# Point mutations in a nanobody designed against an Anaerobiospirillum Hpt domain

The target is an Hpt domain-containing protein from Anaerobiospirillum, and the sequence used may cover just one of its domains. The binder is a nanobody (VHH). Every structure and effect described here is computed, and none rests on a binding measurement.

Target sequence: MTLTELQGVIEIDVAGSLARFSNFEPMYLKYLKRFITEPTYDALVSAMEAQDYKGIESSAHTLKGIAGNLGLVALYRDFNDIVQTVRAGKNEEAMAMCKAIAPKVQQTREAIAQLD

Starting nanobody: EVQLVESGGGVVQPGRSLRLSCAASGFTLRDYDNHWVRQAPGKGLEWIGNISKKGNTDYNPSLKSLVTISRDDSTNTLYLQMNSLRAEDTAIYYCARLGYSYSPSRNYYEASISWGKGTLVTVSS

Backbone model:
């Protein structure tokens, strides 16, 4: 599967992301594929299990940056919403958001894994 | 000012080895992911490999047996060792730093790449 085909499977801003990577597609692909095993997501999951809302905020903020750099537009918005919800003190709502994002993260990782 | 200066290029016979250097200034190499990239005449850019902050190396599978990337923190210098050079290894070789700069409008660090000016390697009899 090519990057062009991936744009039909997930919401991804390939052109904007390539610009951030100096239009060097191999390097963009390397960091995009790294998202499949991104340990900050494991940290978010661990913080959810521990009900550690400072940890949820910190991990989600880093994931927002990663998603933004990679052009993962849907995940960028979702992680930003989690950050803002924790900062607003709405911890139960933030936890629900973290649970709801899990299948979206999995779907995104599975789609990226199909890149050539 | 961030600068990357490649050196060690030149004309080399097929089958020989060559080590390229990338002297970094204005930043500490160890704080970033650093890459080697090349561009053969009339071709696109080809990724060679990188060394991570932790010192882990990763290579283009087609080149893995021919290249080694290393870093000397005491001299802030990145190295590319190339062995068994072939005519198709003729290229301009660049080092590159993957960095991040703060984006106030997005409230997080955005990826950016700093490039050296390159050093020419010509593999010829």
């Amino acid at each position: 599967m090519t990057l062009t085909e991936l744009q039909g499977v997930i919401e991804i801003d390939v052109a904007g992301s390539l610009a951030r990577f100096s239009n060097f597609e191999p390097m963009y692909l390397k960091y995009l594929k790294r998202f499949i095993t991104e340990p900050t997501y494991d940290a978010l999951v661990s913080a959810m299990e521990a009900q550690d809302y400072k940890g949820i905020e910190s991990s989600a903020h880093t994931l927002k940056g990663i998603a933004g750099n990679l052009g993962l537009v849907a995940l960028y918005r979702d992680f930003n919403d989690i950050v803002q919800t924790v900062r607003a003190g709405k911890n139960e709502e933030a936890m629900a958001m973290c649970k709801a994002i899990a299948p979206k993260v999995q779907q995104t990782r599975e789609a990226i894994a199909q890149l050539d | 000012e961030v600068q990357l200066v490649e050196s060690g290029g030149g004309v080399v016979q097929p089958g020989r080895s060559l080590r390229l250097s990338c002297a970094a200034s204005g930043f500490t190499l160890r704080d970033y992911d650093n890459h080697w990239v090349r561009q053969a005449p009339g071709k696109g850019l080809e990724w060679i490999g990188n060394i991570s902050k932790k010192g882990n190396t990763d290579y283009n599978p087609s080149l893995k047996s021919l290249v080694t990337i290393s870093r000397d923190d005491s001299t802030n210098t990145l190295y590319l060792q190339m062995n068994s050079l072939r005519a198709e290894d003729t290229a301009i070789y660049y080092c590159a730093r993957l960095g991040y700069s703060y984006s106030p409008s997005r409230n997080y660090y955005e990826a950016s790449i700093s490039w050296g000016k390159g050093t020419l390697v010509t593999v010829s009899s």

The site is mostly helical, comprising target R20, F21, P26, M27, K30, Y31, R34, H61, K64, G65, G68, N69 and Y76, with S22 and F24 in a loop. The nanobody approaches it with all three CDR loops and part of its framework. Residues are numbered sequentially along each chain, without an antibody scheme. Each trial mutates the working design, meaning the best so far, and is compared with it.

## 1. R106S

Binder R106, in CDR3, lies near the like charge of target R20. With serine in its place, the modelled interaction gets weaker. The variant has no reliable pose, so its contacts cannot be read, but the arginine may contribute something that outweighs any repulsion.

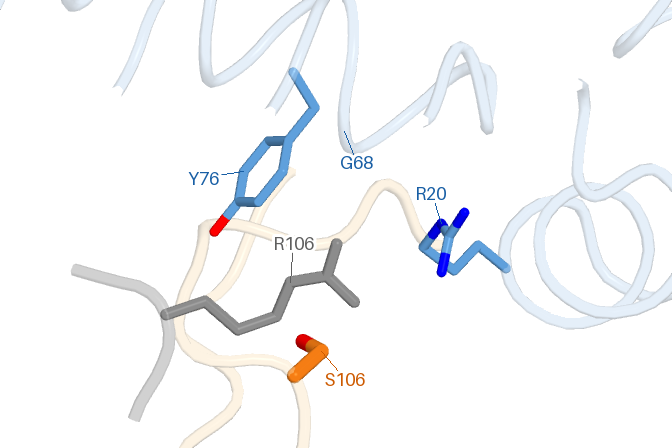
R106S, overlaid on the working design's pose, with the old side chain in gray, the new one in orange, and target R20, G68 and Y76 in blue. Here and below, any dashes link polar atoms that lie close in one sampled model; only those that persist from model to model count as bonds in the text.

## 2. Y108D

Aspartate replaces CDR3 residue Y108, which rests against target G65, G68 and Y76. The predicted effect is strongly negative, and the binder's placement becomes uncertain. Glycines leave a flat patch on a helix, which probably suits a broad aromatic ring much better than a small, charged group.

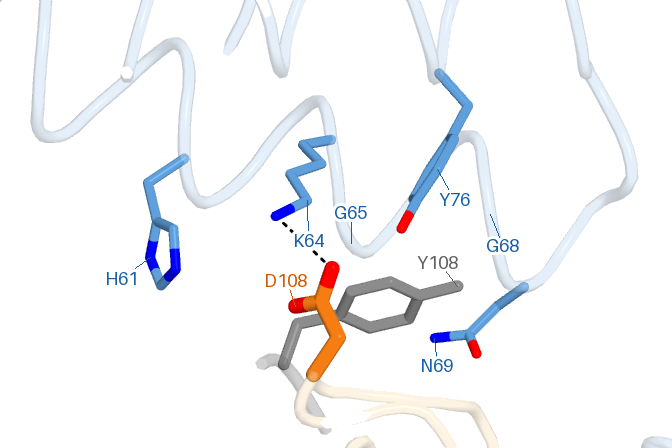
Y108D beside target H61, K64, G65, G68, N69 and Y76.

## 3. K53R

This mutation exchanges one positive side chain for another at K53, a CDR2 residue with no consistent target contact. It is predicted to be very harmful. No dependable pose emerges, and the contacts do not explain the loss.

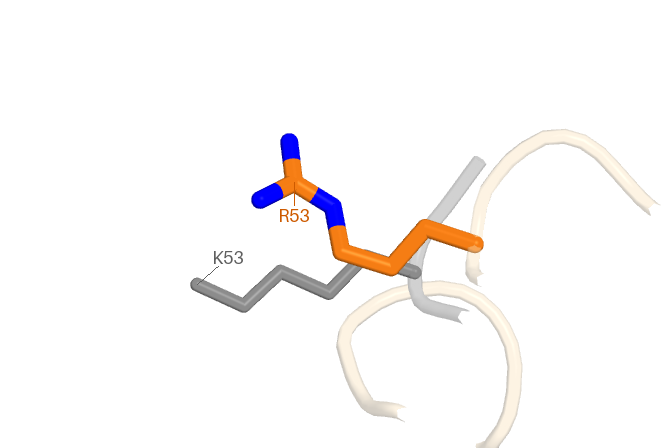
K53R, with no target residue near enough to draw.

## 4. Y108P

Proline takes the place of the CDR3 tyrosine that covers target G65, G68 and Y76. The modelled interaction weakens, and the complex is left poorly defined. As with aspartate, loss of the aromatic ring is a likely cause, and proline may also constrain the loop.

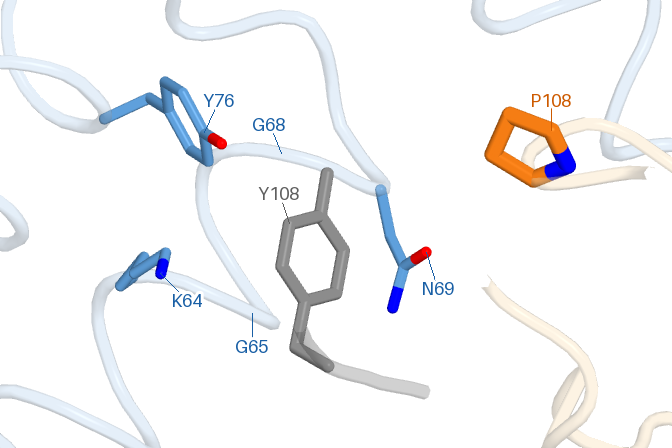
Y108P, overlaid on the working design's pose, near target K64, G65, G68, N69 and Y76.

## 5. A111L

CDR3 residue A111 sits against target F21 and N69, and its backbone hydrogen-bonds to N69. Enlarging it to leucine is predicted to be harmless, with no clear gain. Leucine keeps these contacts and reaches target R20, while binder D33 gains packing against target Y31. The position appears to have room for a larger nonpolar group, but the working design retains alanine.

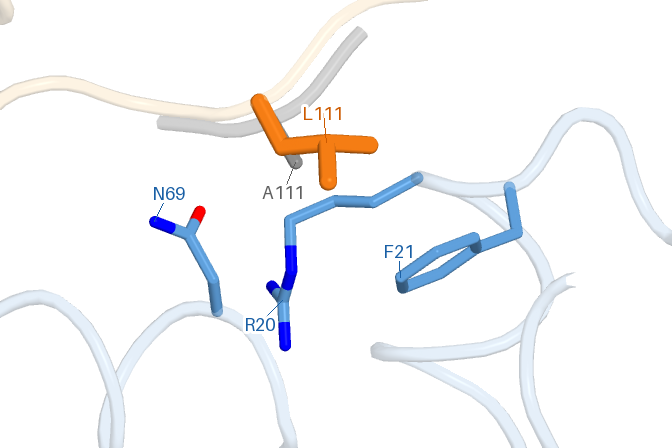
A111L with target R20, F21 and N69.

## 6. R106D

Aspartate reverses the charge of CDR3 residue R106, the neighbour of target R20. The predicted effect is negative. An attraction to R20 might have been expected, but there is no trustworthy pose to show one. Since serine also loses ground, arginine's length or its influence on the loop may matter more than the nearby like charge.

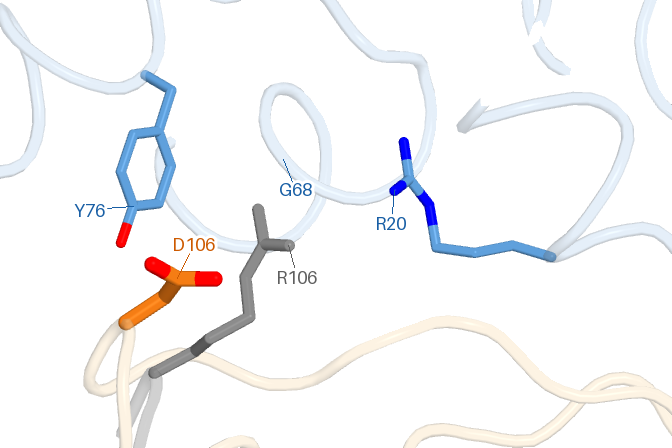
R106D with target R20, G68 and Y76.

## 7. A111Q

Glutamine is placed at A111, the CDR3 position touching target F21 and N69. The modelled interaction gets much weaker, with no well-defined arrangement of the partners. Leucine is tolerated here, so size alone is an unlikely cause. A polar amide may be a poor neighbour for the F21 ring.

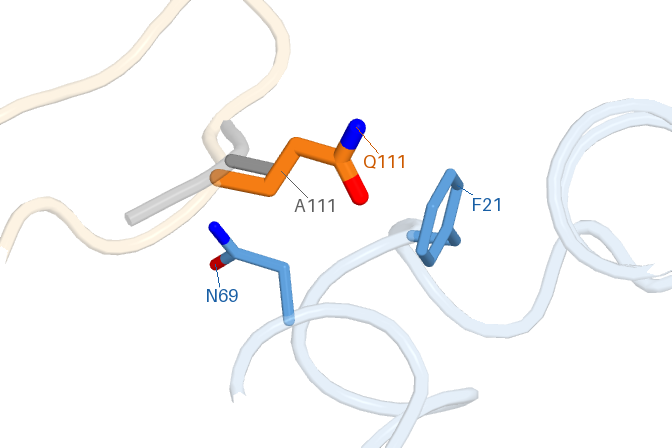
A111Q next to target F21 and N69.

## 8. A111D

The same alanine, against target F21 and N69, becomes aspartate. This mutation is predicted to be very harmful, and the binder cannot be placed with confidence. Together with leucine and glutamine, it suggests a need for a nonpolar side chain, probably because polar groups are costly to strip of water beside F21.

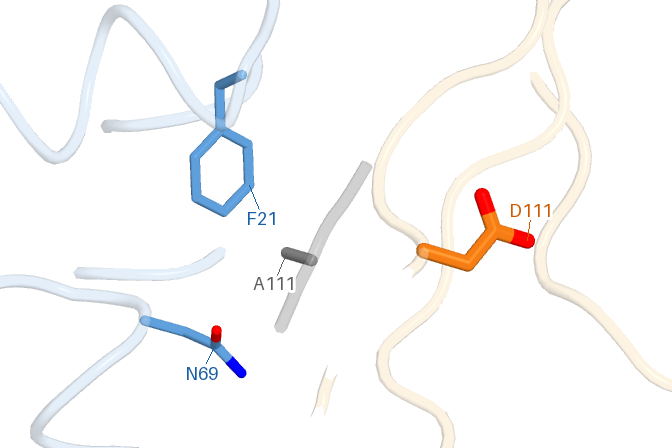
A111D, overlaid on the working design's pose, next to target F21 and N69.

## 9. Y108T

Threonine keeps a hydroxyl at CDR3 position 108 but removes the ring lying on target G65, G68 and Y76. The predicted effect is negative, and the resulting pose is too uncertain to interpret. All three replacements tried here are consistent with the flat aromatic surface being the useful feature.

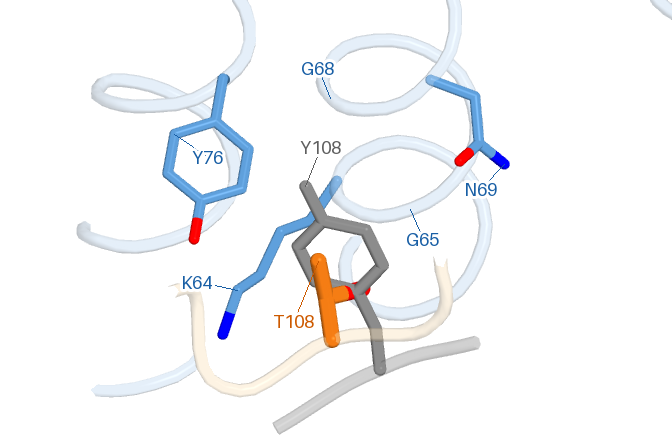
Y108T beside target K64, G65, G68, N69 and Y76.

## 10. S103Y

S103 in CDR3 makes no lasting contact with the target. When it becomes a bulky tyrosine, the modelled interaction gets weaker. No reliable pose is available to show why, and the working design is still the starting sequence.

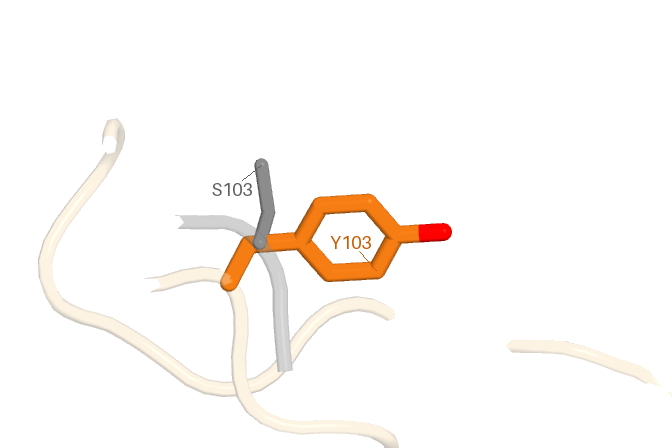
S103Y, with no target residue within drawing range.

## 11. I113V

Valine trims one carbon from CDR3 residue I113, which lies against target F21 and M27. The modelled interaction gets stronger, and the mutation enters the working design. Valine keeps both partners, and binder D33 gains packing against target Y31. That gain also accompanies the neutral A111L, so it is unlikely to be the whole explanation. The smaller side chain may let the surfaces settle together more comfortably.

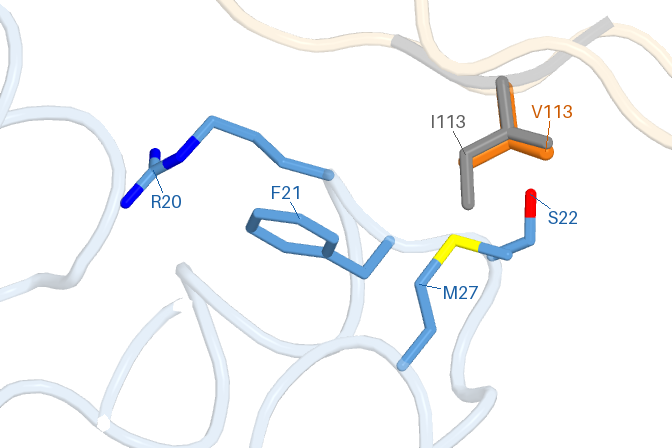
I113V among target R20, F21, S22 and M27.

## 12. S52W

Tryptophan replaces S52, a CDR2 residue without a steady partner on the target. The mutation is predicted to be helpful and is carried forward with I113V. The new ring lies against target K30, Y31 and R34, while K30 loses its packing with binder H35 and its hydrogen bond to binder N50. An indole suits an aromatic neighbour and the long, positively charged side chains of lysine and arginine, which plausibly outweighs those losses.

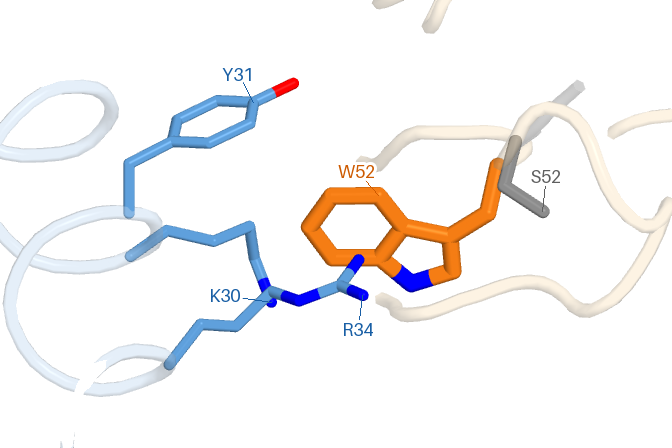
S52W with target K30, Y31 and R34.

## 13. S103Y

Tyrosine is tried again at CDR3 position 103, now alongside W52 and V113, where the serine still has no regular target contact. The predicted effect is strongly negative. The tyrosine finds no steady partner either. Elsewhere, binder Y108 loses contact with target G68, binder Y109 loses its backbone hydrogen bond to target N69, and binder V113 parts from target S22. These scattered losses suggest that the added bulk disturbs the shape of CDR3, which could also account for trial 10.

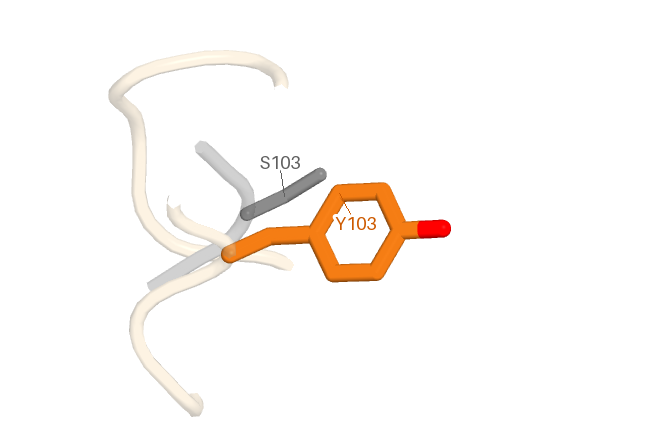
S103Y, with no target residue close enough to appear.

## 14. S112R

CDR3 residue S112 only grazes target R20. Mutating it to arginine is predicted to be harmful. The longer side chain makes similarly marginal contact, so it probably brings positive charge near R20 without any compensating packing.

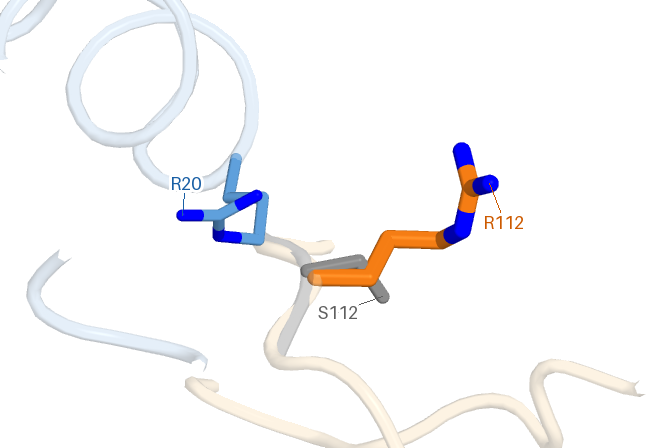
S112R near target R20.

## 15. E110P

In the working design, CDR3 residue E110 lies against target R20 and forms a salt bridge with it. With proline here, the modelled interaction gets much weaker. Proline loses the hold on R20 and merely brushes target N69. Binder Y109 also loses its backbone hydrogen bond to N69, and binder R106 is no longer near R20. Both the missing charge and a distorted backbone may contribute, and this trial cannot separate them.

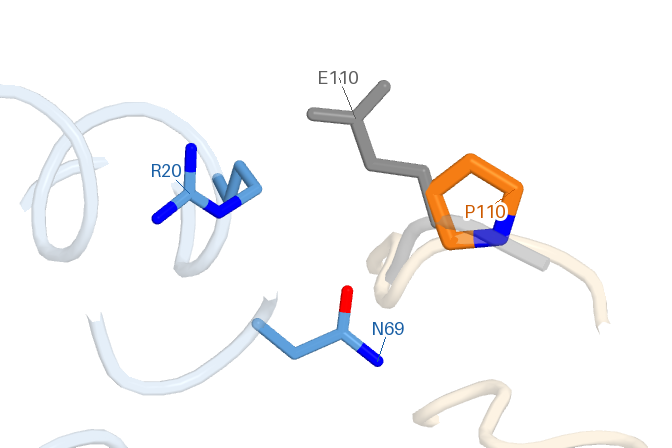
E110P with target R20 and N69.

## 16. Y100F

Phenylalanine removes the hydroxyl from CDR3 residue Y100, which has only glancing contact with target N69. The predicted effect is negative. That faint contact persists, so the interface offers no clear explanation, although the hydroxyl might help organise the loop.

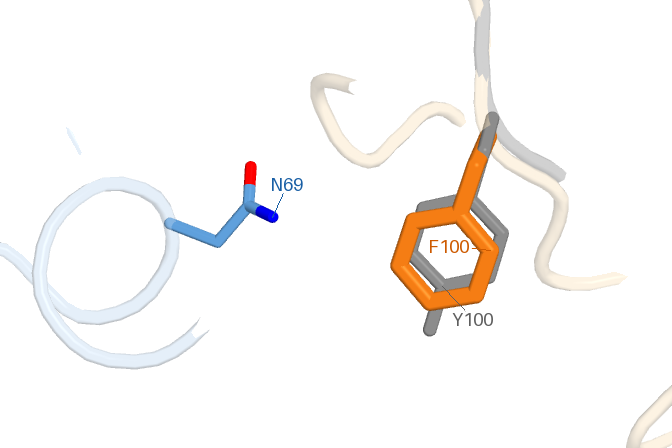
Y100F near target N69.

## The resulting design and what the predictions favor

The best design is that of trial 12, carrying S52W and I113V. Its modelled interaction is much stronger than that of the starting nanobody, and its interface is predicted with moderate confidence.

Final nanobody: EVQLVESGGGVVQPGRSLRLSCAASGFTLRDYDNHWVRQAPGKGLEWIGNIWKKGNTDYNPSLKSLVTISRDDSTNTLYLQMNSLRAEDTAIYYCARLGYSYSPSRNYYEASVSWGKGTLVTVSS

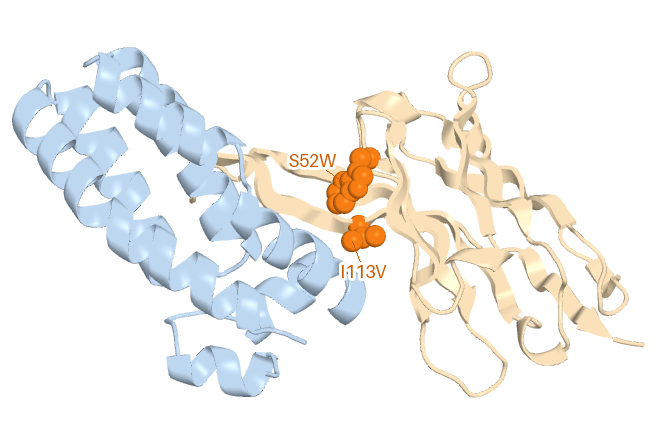
The whole final complex, with the target in pale blue, the binder in pale orange, and the side chains changed by S52W and I113V as orange spheres.

Around target K30, Y31 and R34, the predictions favor a large aromatic side chain, tryptophan, at binder position 52. Nearby, binder D33 and H35 hydrogen-bond to Y31, binder L98 packs against it, and binder D58 forms a salt bridge with K30. The nonpolar framework residues V37, L45 and W47 surround target F24. These supporting positions are untested, so their roles rest on the modelled structure alone.

In CDR3, the predictions favor nonpolar side chains near target F21, with valine preferred to isoleucine at 113 and either alanine or leucine at 111. They also favor tyrosine at 108 over target G65, G68 and Y76, glutamate at 110 facing target R20, and a loop shape that lets the backbone of binder residues 109 and 111 hydrogen-bond to target N69.

The predictions argue against polar or charged groups at binder position 111, loss of the aromatic ring at 108, proline at 110, arginine at 112 and tyrosine at 103. They also favor keeping binder K53, Y100 and R106, whose predicted value is not apparent from their contacts with the target.